Q: A glutamate on one of the target's helices meets both CDR1 and CDR3 of a nanobody. The target is a MoaD/ThiS family protein from Nesterenkonia, possibly a single domain of it.

The target sequence: MGAVTVRLYAAAAEAAGTHQLSVELSSSPMALQQLLTELNETASVGRAPVADAGRVPSLERVCAQSSFLINGTRAPVSRGQVTIGDVVDVLPPFAGG

The starting nanobody: QVQLQESGGGLVQAGGSLRLSCAVSGSISSFSALDWYRQAPGKQRELVASLTNDRLTVYADSVKGRFTITRDNAKNTVYLQMNSLKPEDTAVYYCHAGRRGPYDPGIRYDYWGQGTQVTVSS

Backbone model:
Amino acid sequence: MGAVTVRLYAAAAEAAGTHQLSVELSSSPMALQQLLTELNETASVGRAPVADAGRVPSLERVCAQSSFLINGTRAPVSRGQVTIGDVVDVLPPFAGG
Amino acid sequence: QVQLQESGGGLVQAGGSLRLSCAVSGSISSFSALDWYRQAPGKQRELVASLTNDRLTVYADSVKGRFTITRDNAKNTVYLQMNSLKPEDTAVYYCHAGRRGPYDPGIRYDYWGQGTQVTVSS
Repeated sequence: MGAVTVRLYAAAAEAAGTHQLSVELSSSPMALQQLLTELNETASVGRAPVADAGRVPSLERVCAQSSFLINGTRAPVSRGQVTIGDVVDVLPPFAGG
Repeated sequence: QVQLQESGGGLVQAGGSLRLSCAVSGSISSFSALDWYRQAPGKQRELVASLTNDRLTVYADSVKGRFTITRDNAKNTVYLQMNSLKPEDTAVYYCHAGRRGPYDPGIRYDYWGQGTQVTVSS
């Protein structure tokens, strides 16, 4: 209670190194766009300290091409809102094939 | 340039606690992300915990409820309190700080420490 659950699928899970994050918000509700912008600051694997660039797409890059569900309902980034207790699914586009 | 130095790692028995520290050579308030990552041998580096813009505190599911990230702005230090440690927590732990450029927010600056080993024995 008091957190948003972010579930990461396929390339998003690979980029973050985990399938699920528990995100504690300082204030609720939060715009979906803001959550994603903030999360990409923290959940990015980023460049490793030298020679590792580009081997795994950053979470930021994956999210830019992804769809999002809030509690199972598609939410456009421009209008979505998240509140404490919500589940956000991050769905990269490649899964359909 | 900005430098990050981790300390506090070591050998600890399962069920024990450790507190990691990350000393930052610049003001930590200038960073939008202050994080801990870990990497076990043969595994991908993974996010452990993050403080983001004073709005988000993020934990990987595997450490939720056991680890706590905090910071002390006066000391320019980030901490990771690790309780109820398990052998699965054995890894090199890295401090990370990130920020965007002041003139071009599309430019991202990432700073990493050298890492500190945490070994949890059964």

How do they fit together?

A: Every structure and binding verdict here comes from computation, not measurement. Numbering runs sequentially along each chain, with no antibody scheme. That glutamate is the target's E41, which hydrogen-bonds with binder S32 and forms salt bridges with binder R100 and R108. CDR2 runs alongside a target strand, pairing backbone to backbone with S22, E24 and S26, while binder L56 and V58 rest on hydrophobic side chains of that strand and the helix.

Q: What does R55→K + T57→I do in the nanobody's CDR2?

A: It comes out ahead in the prediction and becomes the best design so far. K55 gives up arginine's salt bridge with target E38 but still lies against it and keeps the backbone bonds to target S26. I57 retains the backbone bond to target E24 and adds side-chain packing there, while binder D110 gains contact with target R47. The extra packing may outweigh the lost salt bridge, though neither edit is tested alone.

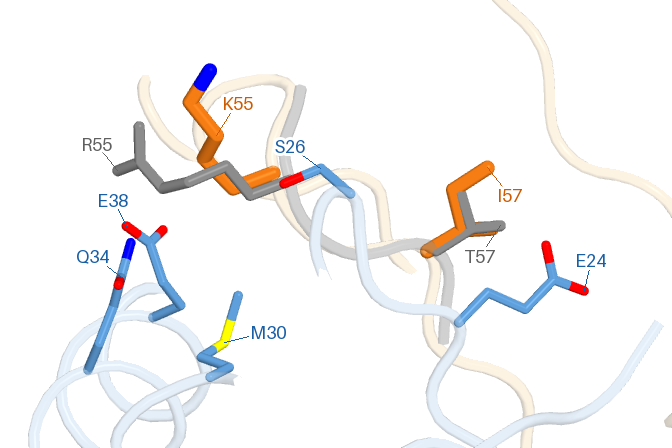
R55→K and T57→I near target E24, S26 and E38, with old side chains gray, new ones orange and target residues blue. Here and below, any dashes link polar atoms that lie close in one sampled model; the discussion ignores those that don't recur across predictions.

Q: What about S30→R in CDR1 + Y103→E in CDR3?

A: Predicted affinity is lower, so both are dropped. Neither position touches the target consistently, before or after. Binder I57 and W112 lose their packing on target E24 and A43, but the contacts don't explain why.

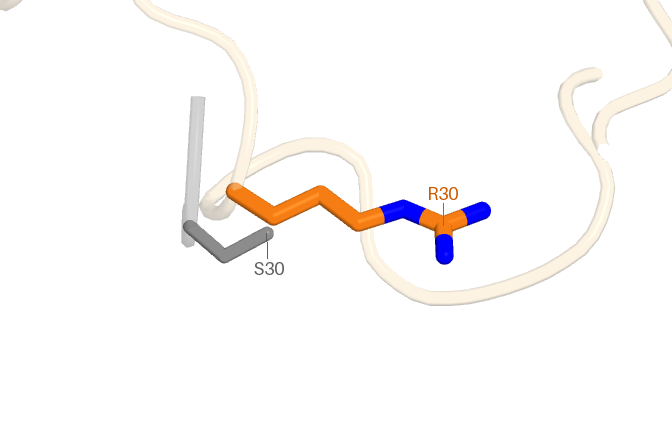
S30→R, with no target residue near enough to draw.

Q: And I57→E + R100→H?

A: This is predicted to bind much more weakly than the best design so far. E57 puts a negative charge beside target E24. In CDR3, H100 manages a hydrogen bond to target E41, where arginine has salt bridges with both E41 and E60. Binder K55 also loses its contacts. Both edits plausibly suit this acidic surface poorly.

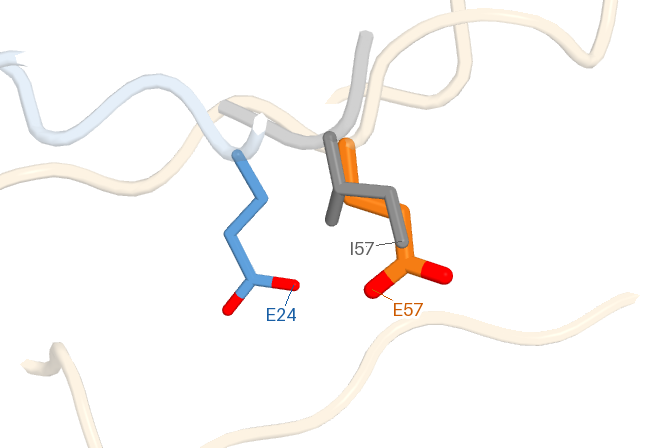
I57→E beside target E24.

Q: How does S32→Q + Y59→I fare?

A: It falls far behind in the prediction. No reliable binding arrangement emerges, so the new contacts are unknown. The original S32 bonds to target E41, and Y59 pairs with target S22 through its backbone. Either replacement could be responsible.

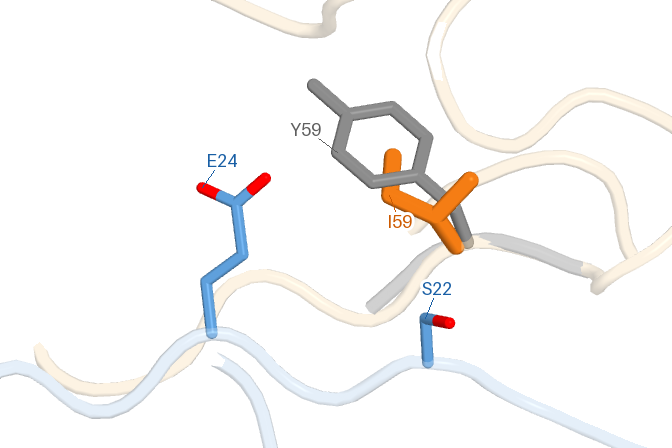
Y59→I near target S22 and E24.

Q: Suppose the round is L56→M + Y59→E.

A: By the score it is far inferior. L56 nestles among target V23, L25, M30, L35, E38 and L39, whereas methionine reaches only V23, E38 and L39. E59 keeps the backbone bond to target S22, but binder K55 loses its bonds to target S26. Branched leucine probably fills this hydrophobic hollow better.

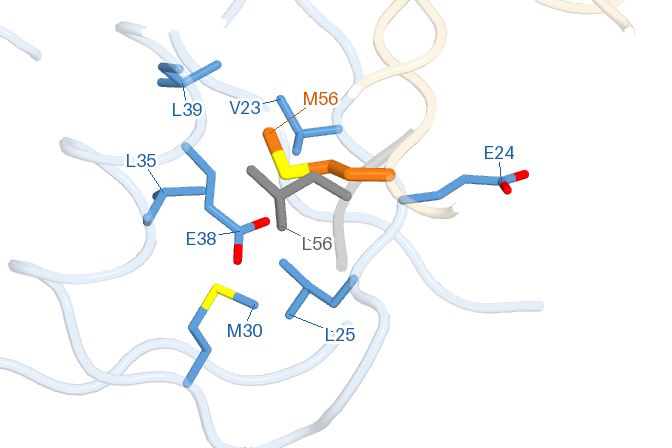
L56→M among target V23, L25, M30, L35, E38 and L39.

Q: What happens with T52→I + Y103→E?

A: It is predicted to bind much more tightly, and these edits join K55 and I57 in the best design so far. T52 in CDR2 only grazes target E38 and T42; isoleucine lies against E38, L39 and E41 on the helix. Binder D35 and S50 also gain hydrogen bonds to target T42. E103 still makes no lasting contact, so better filling at 52 is the likelier cause, though it is not isolated.

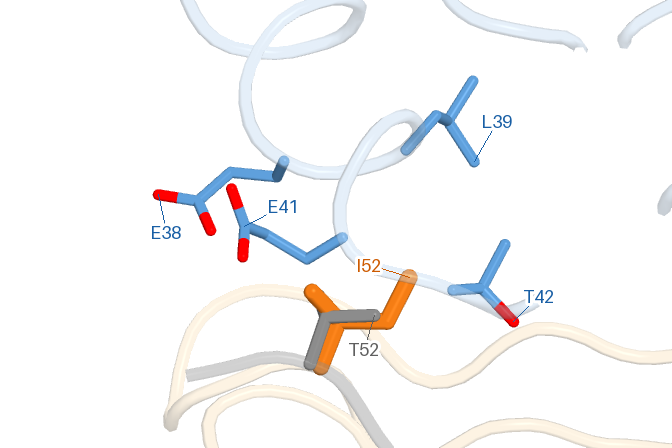
T52→I against target E38, L39, E41 and T42.

Q: From that new base, D35→Y + I57→L?

A: Predicted affinity is far lower. Binder D35 in CDR1 hydrogen-bonds to target T42 and the backbone of A43, and I57 rests on target E24. The variant cannot be placed with confidence. Tyrosine may be too bulky there, but the leucine could also contribute.

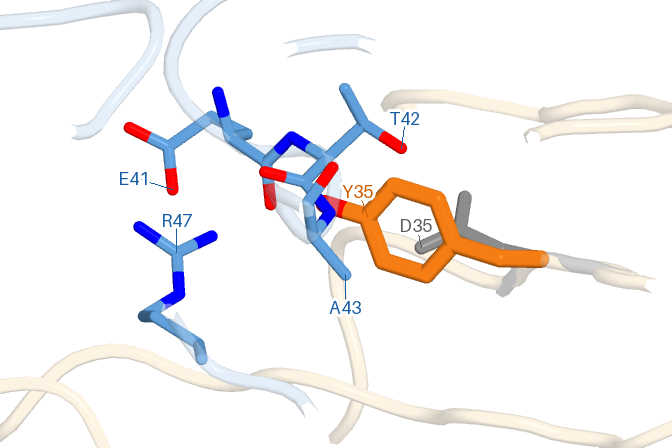
D35→Y laid onto the earlier design's pose, near target E41, T42, A43 and R47.

Q: How about S50→T + R108→L?

A: That pair comes out well behind in the prediction, with no trustworthy model of the complex. Binder S50 bonds to target T42. R108 bonds to the backbone of target N40 and lies against target R47 despite their like charges. Leucine would ease that repulsion but cannot supply the side-chain hydrogen bond.

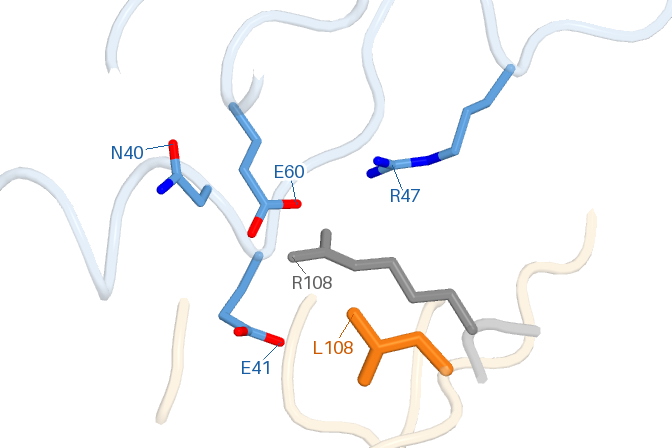
R108→L laid onto the earlier design's pose, near target N40, E41, R47 and E60.

Q: What comes of D35→T + I52→K?

A: Predicted affinity is about unchanged, and the best design so far stands. T35 has no stable contact, and binder Y37 and S50 lose their bonds to target A43 and T42. K52 leaves target L39 but still lies along E38 and E41, adding a hydrogen bond to E41's backbone. Lysine near these acids may offset the losses. Evidently neither D35 nor I52 is indispensable.

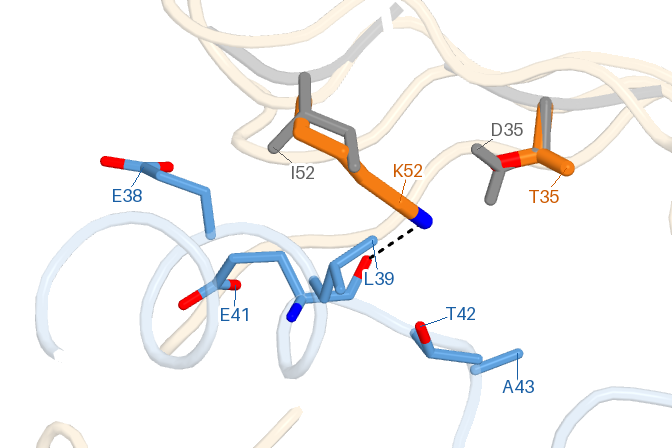
I52→K and D35→T near target E38, L39, E41, T42 and A43.

Q: And K55→R + L56→V?

A: The prediction puts it far behind. R55 restores the salt bridge with target E38, but the shorter V56 touches only E38 and loses the whole hydrophobic hollow. Binder I52 also slips off target L39. As with methionine, poorer filling at 56 is the likely problem.

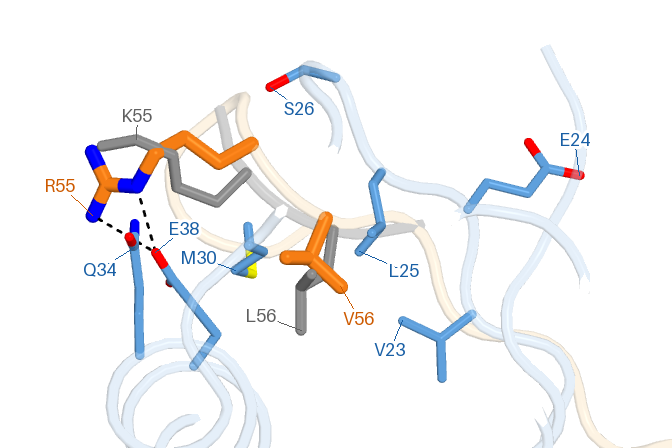
L56→V and K55→R near target V23, L25, S26, M30 and E38.

Q: What does D35→I + V58→S give?

A: Much weaker predicted binding. I35 touches target T42 but cannot make aspartate's hydrogen bonds. V58 covers target L21 and V23, while the small, polar serine reaches only V23. A new backbone bond between binder L47 and target G17 apparently fails to compensate.

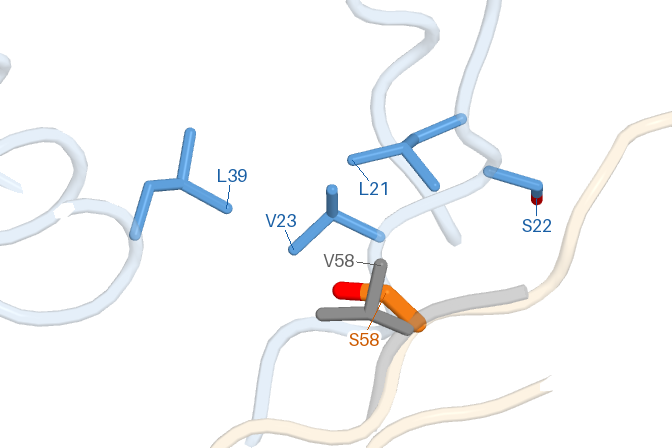
V58→S near target L21, S22, V23 and L39.

Q: Take S32→N + R100→G.

A: It is markedly inferior by the score and yields no dependable pose. Both original residues engage target E41, serine by a hydrogen bond and arginine by a salt bridge. Glycine removes that charge pairing, and asparagine may fit less well than serine.

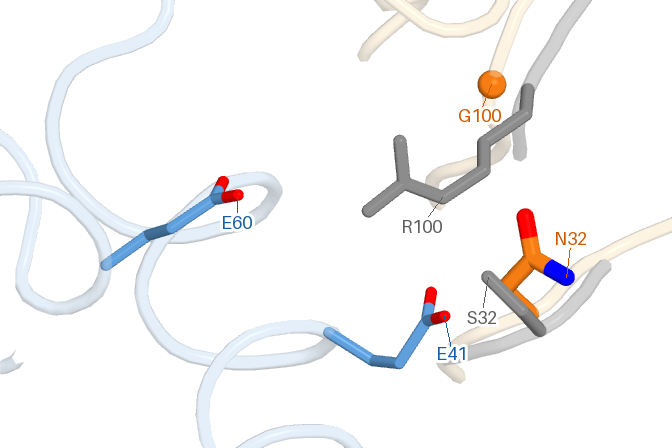
R100→G and S32→N near target E41 and E60.

Q: Where does D35→Q + Y59→H land?

A: Far behind in the prediction. The longer Q35 touches target T42 without aspartate's hydrogen bonds, and binder I52 loses target L39. H59 preserves the backbone bond to target S22, so the visible damage points more toward position 35.

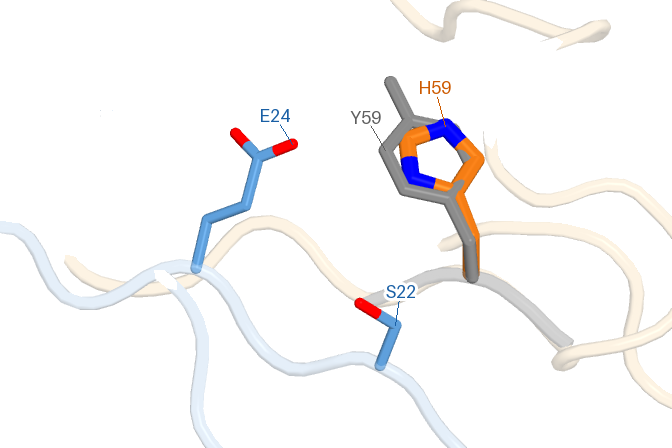
Y59→H near target S22 and E24.

Q: What about S50→T + D110→E?

A: Predicted affinity drops steeply. T50 loses serine's bond to target T42, and binder D35 lets go of T42 too. In CDR3, D110 forms a salt bridge with target R47, which E110 merely brushes. Both edits keep the chemical group and add one carbon, suggesting that geometry matters here.

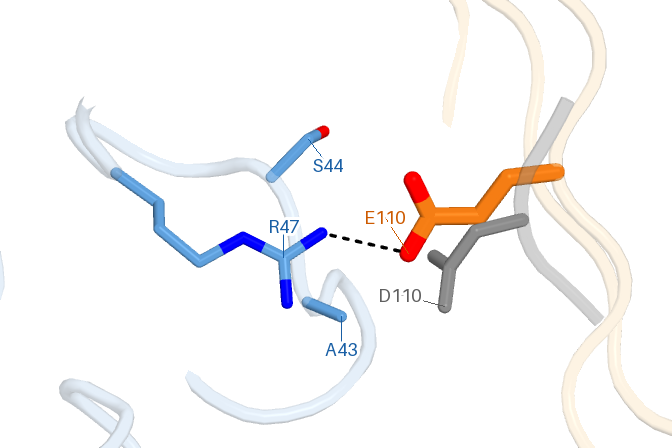
D110→E near target A43, S44 and R47.

Q: And D35→H + V58→Y?

A: This is far inferior by the score, and the complex is too uncertain to read contacts from. Rings replace compact residues facing target T42 and target L21 and V23, so crowding is a reasonable guess.

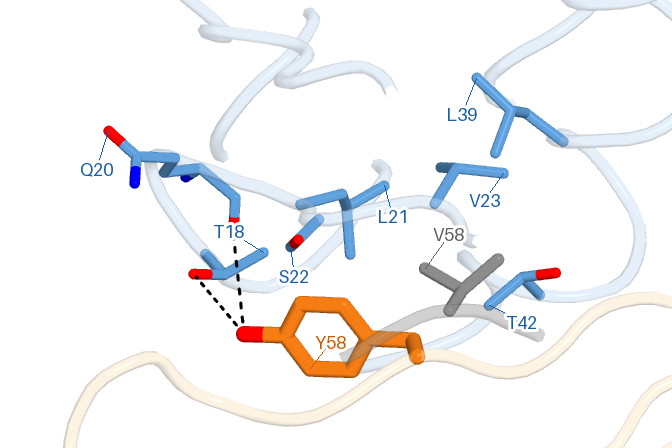
V58→Y near target L21, V23, L39 and T42.

Q: How does A33→L + I57→Y turn out?

A: It is predicted to bind far more weakly. Y57 keeps isoleucine's contacts with target E24. In CDR1, L33 extends alanine's contact with target E41 to T42, but binder D35 loses T42 and binder S32 no longer packs against E41. Leucine may displace its neighbors, at a cost that binder Y37's new contacts with target V45 and G46 don't repay.

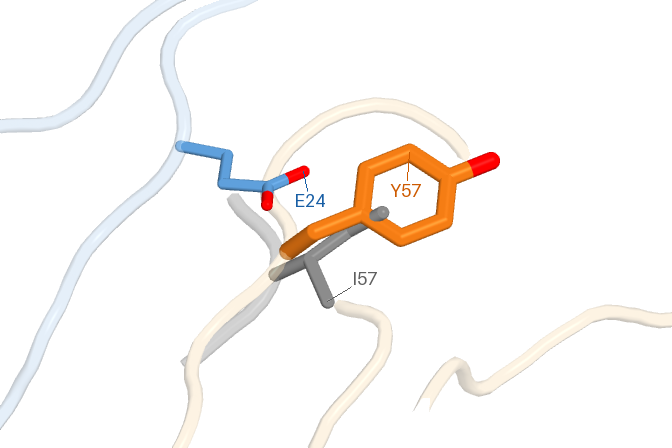
I57→Y beside target E24.

Q: What of S50→N + Y59→T?

A: It trails by a wide margin in the prediction, without a credible pose. Asparagine may not reproduce serine's bond to target T42. Y59 bonds to target S22 through its backbone, so that contact doesn't explain why threonine would hurt.

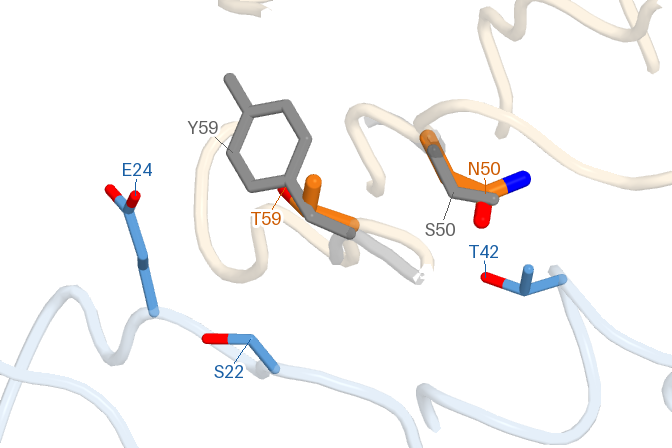
Y59→T and S50→N near target S22, E24 and T42.

Q: And D35→K + Y59→F?

A: Predicted affinity is much lower. F59 keeps the backbone bond to target S22 and gains packing on E24. K35 still touches target T42 but trades aspartate's hydrogen bonds for one to the backbone of target E41. Binder S32 loses E41 and binder Y37 loses its bond to target A43, suggesting that the long lysine unsettles its surroundings.

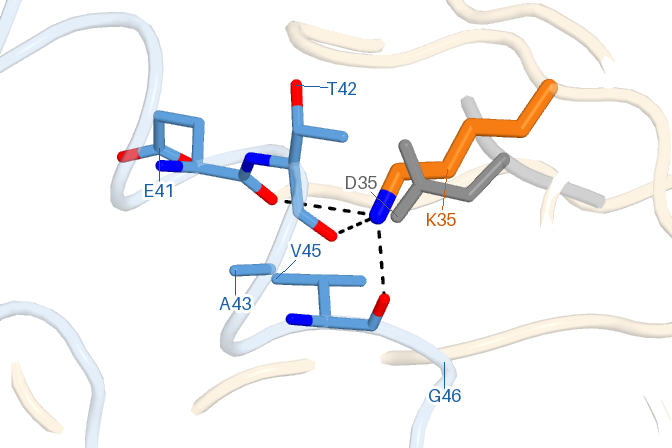
D35→K near target E41, T42 and A43.

Q: Which design is best overall, and what does this target want?

A: The round six design, carrying T52→I + R55→K + T57→I + Y103→E, is predicted to bind much more tightly than the start, with a confidently modelled interface.

Its sequence: QVQLQESGGGLVQAGGSLRLSCAVSGSISSFSALDWYRQAPGKQRELVASLINDKLIVYADSVKGRFTITRDNAKNTVYLQMNSLKPEDTAVYYCHAGRRGPEDPGIRYDYWGQGTQVTVSS

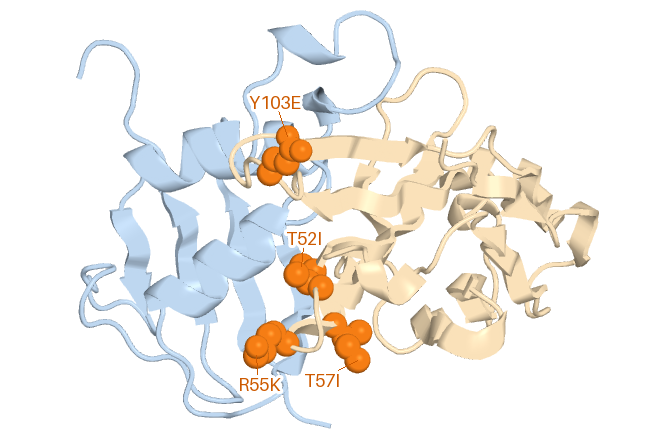
The whole final complex, with the target pale blue, the binder pale orange and side chains that differ from the start as orange spheres.

Since the edits come in pairs, the lessons are inferences. The predictions favor a CDR2 paired with the target's strand from S22 to S26, with binder L56 filling the hydrophobic hollow and a compact V58 over target L21 and V23. Binder I57 suits target E24, and position 52 benefits from enough reach to lie along the helix, as isoleucine or perhaps lysine.

Around target E41 and T42, they favor small binder residues, S32, A33 and S50, with aspartate at 35, though threonine is tolerated there alongside K52. They also favor matched charges, binder R100 with target E41 and binder D110 with target R47. What they disfavor is added bulk near target T42, an acid facing target E24, and poorer filling at binder 56 or 58. Binder Y59 is safest left alone, since every pair that changes it falls far behind.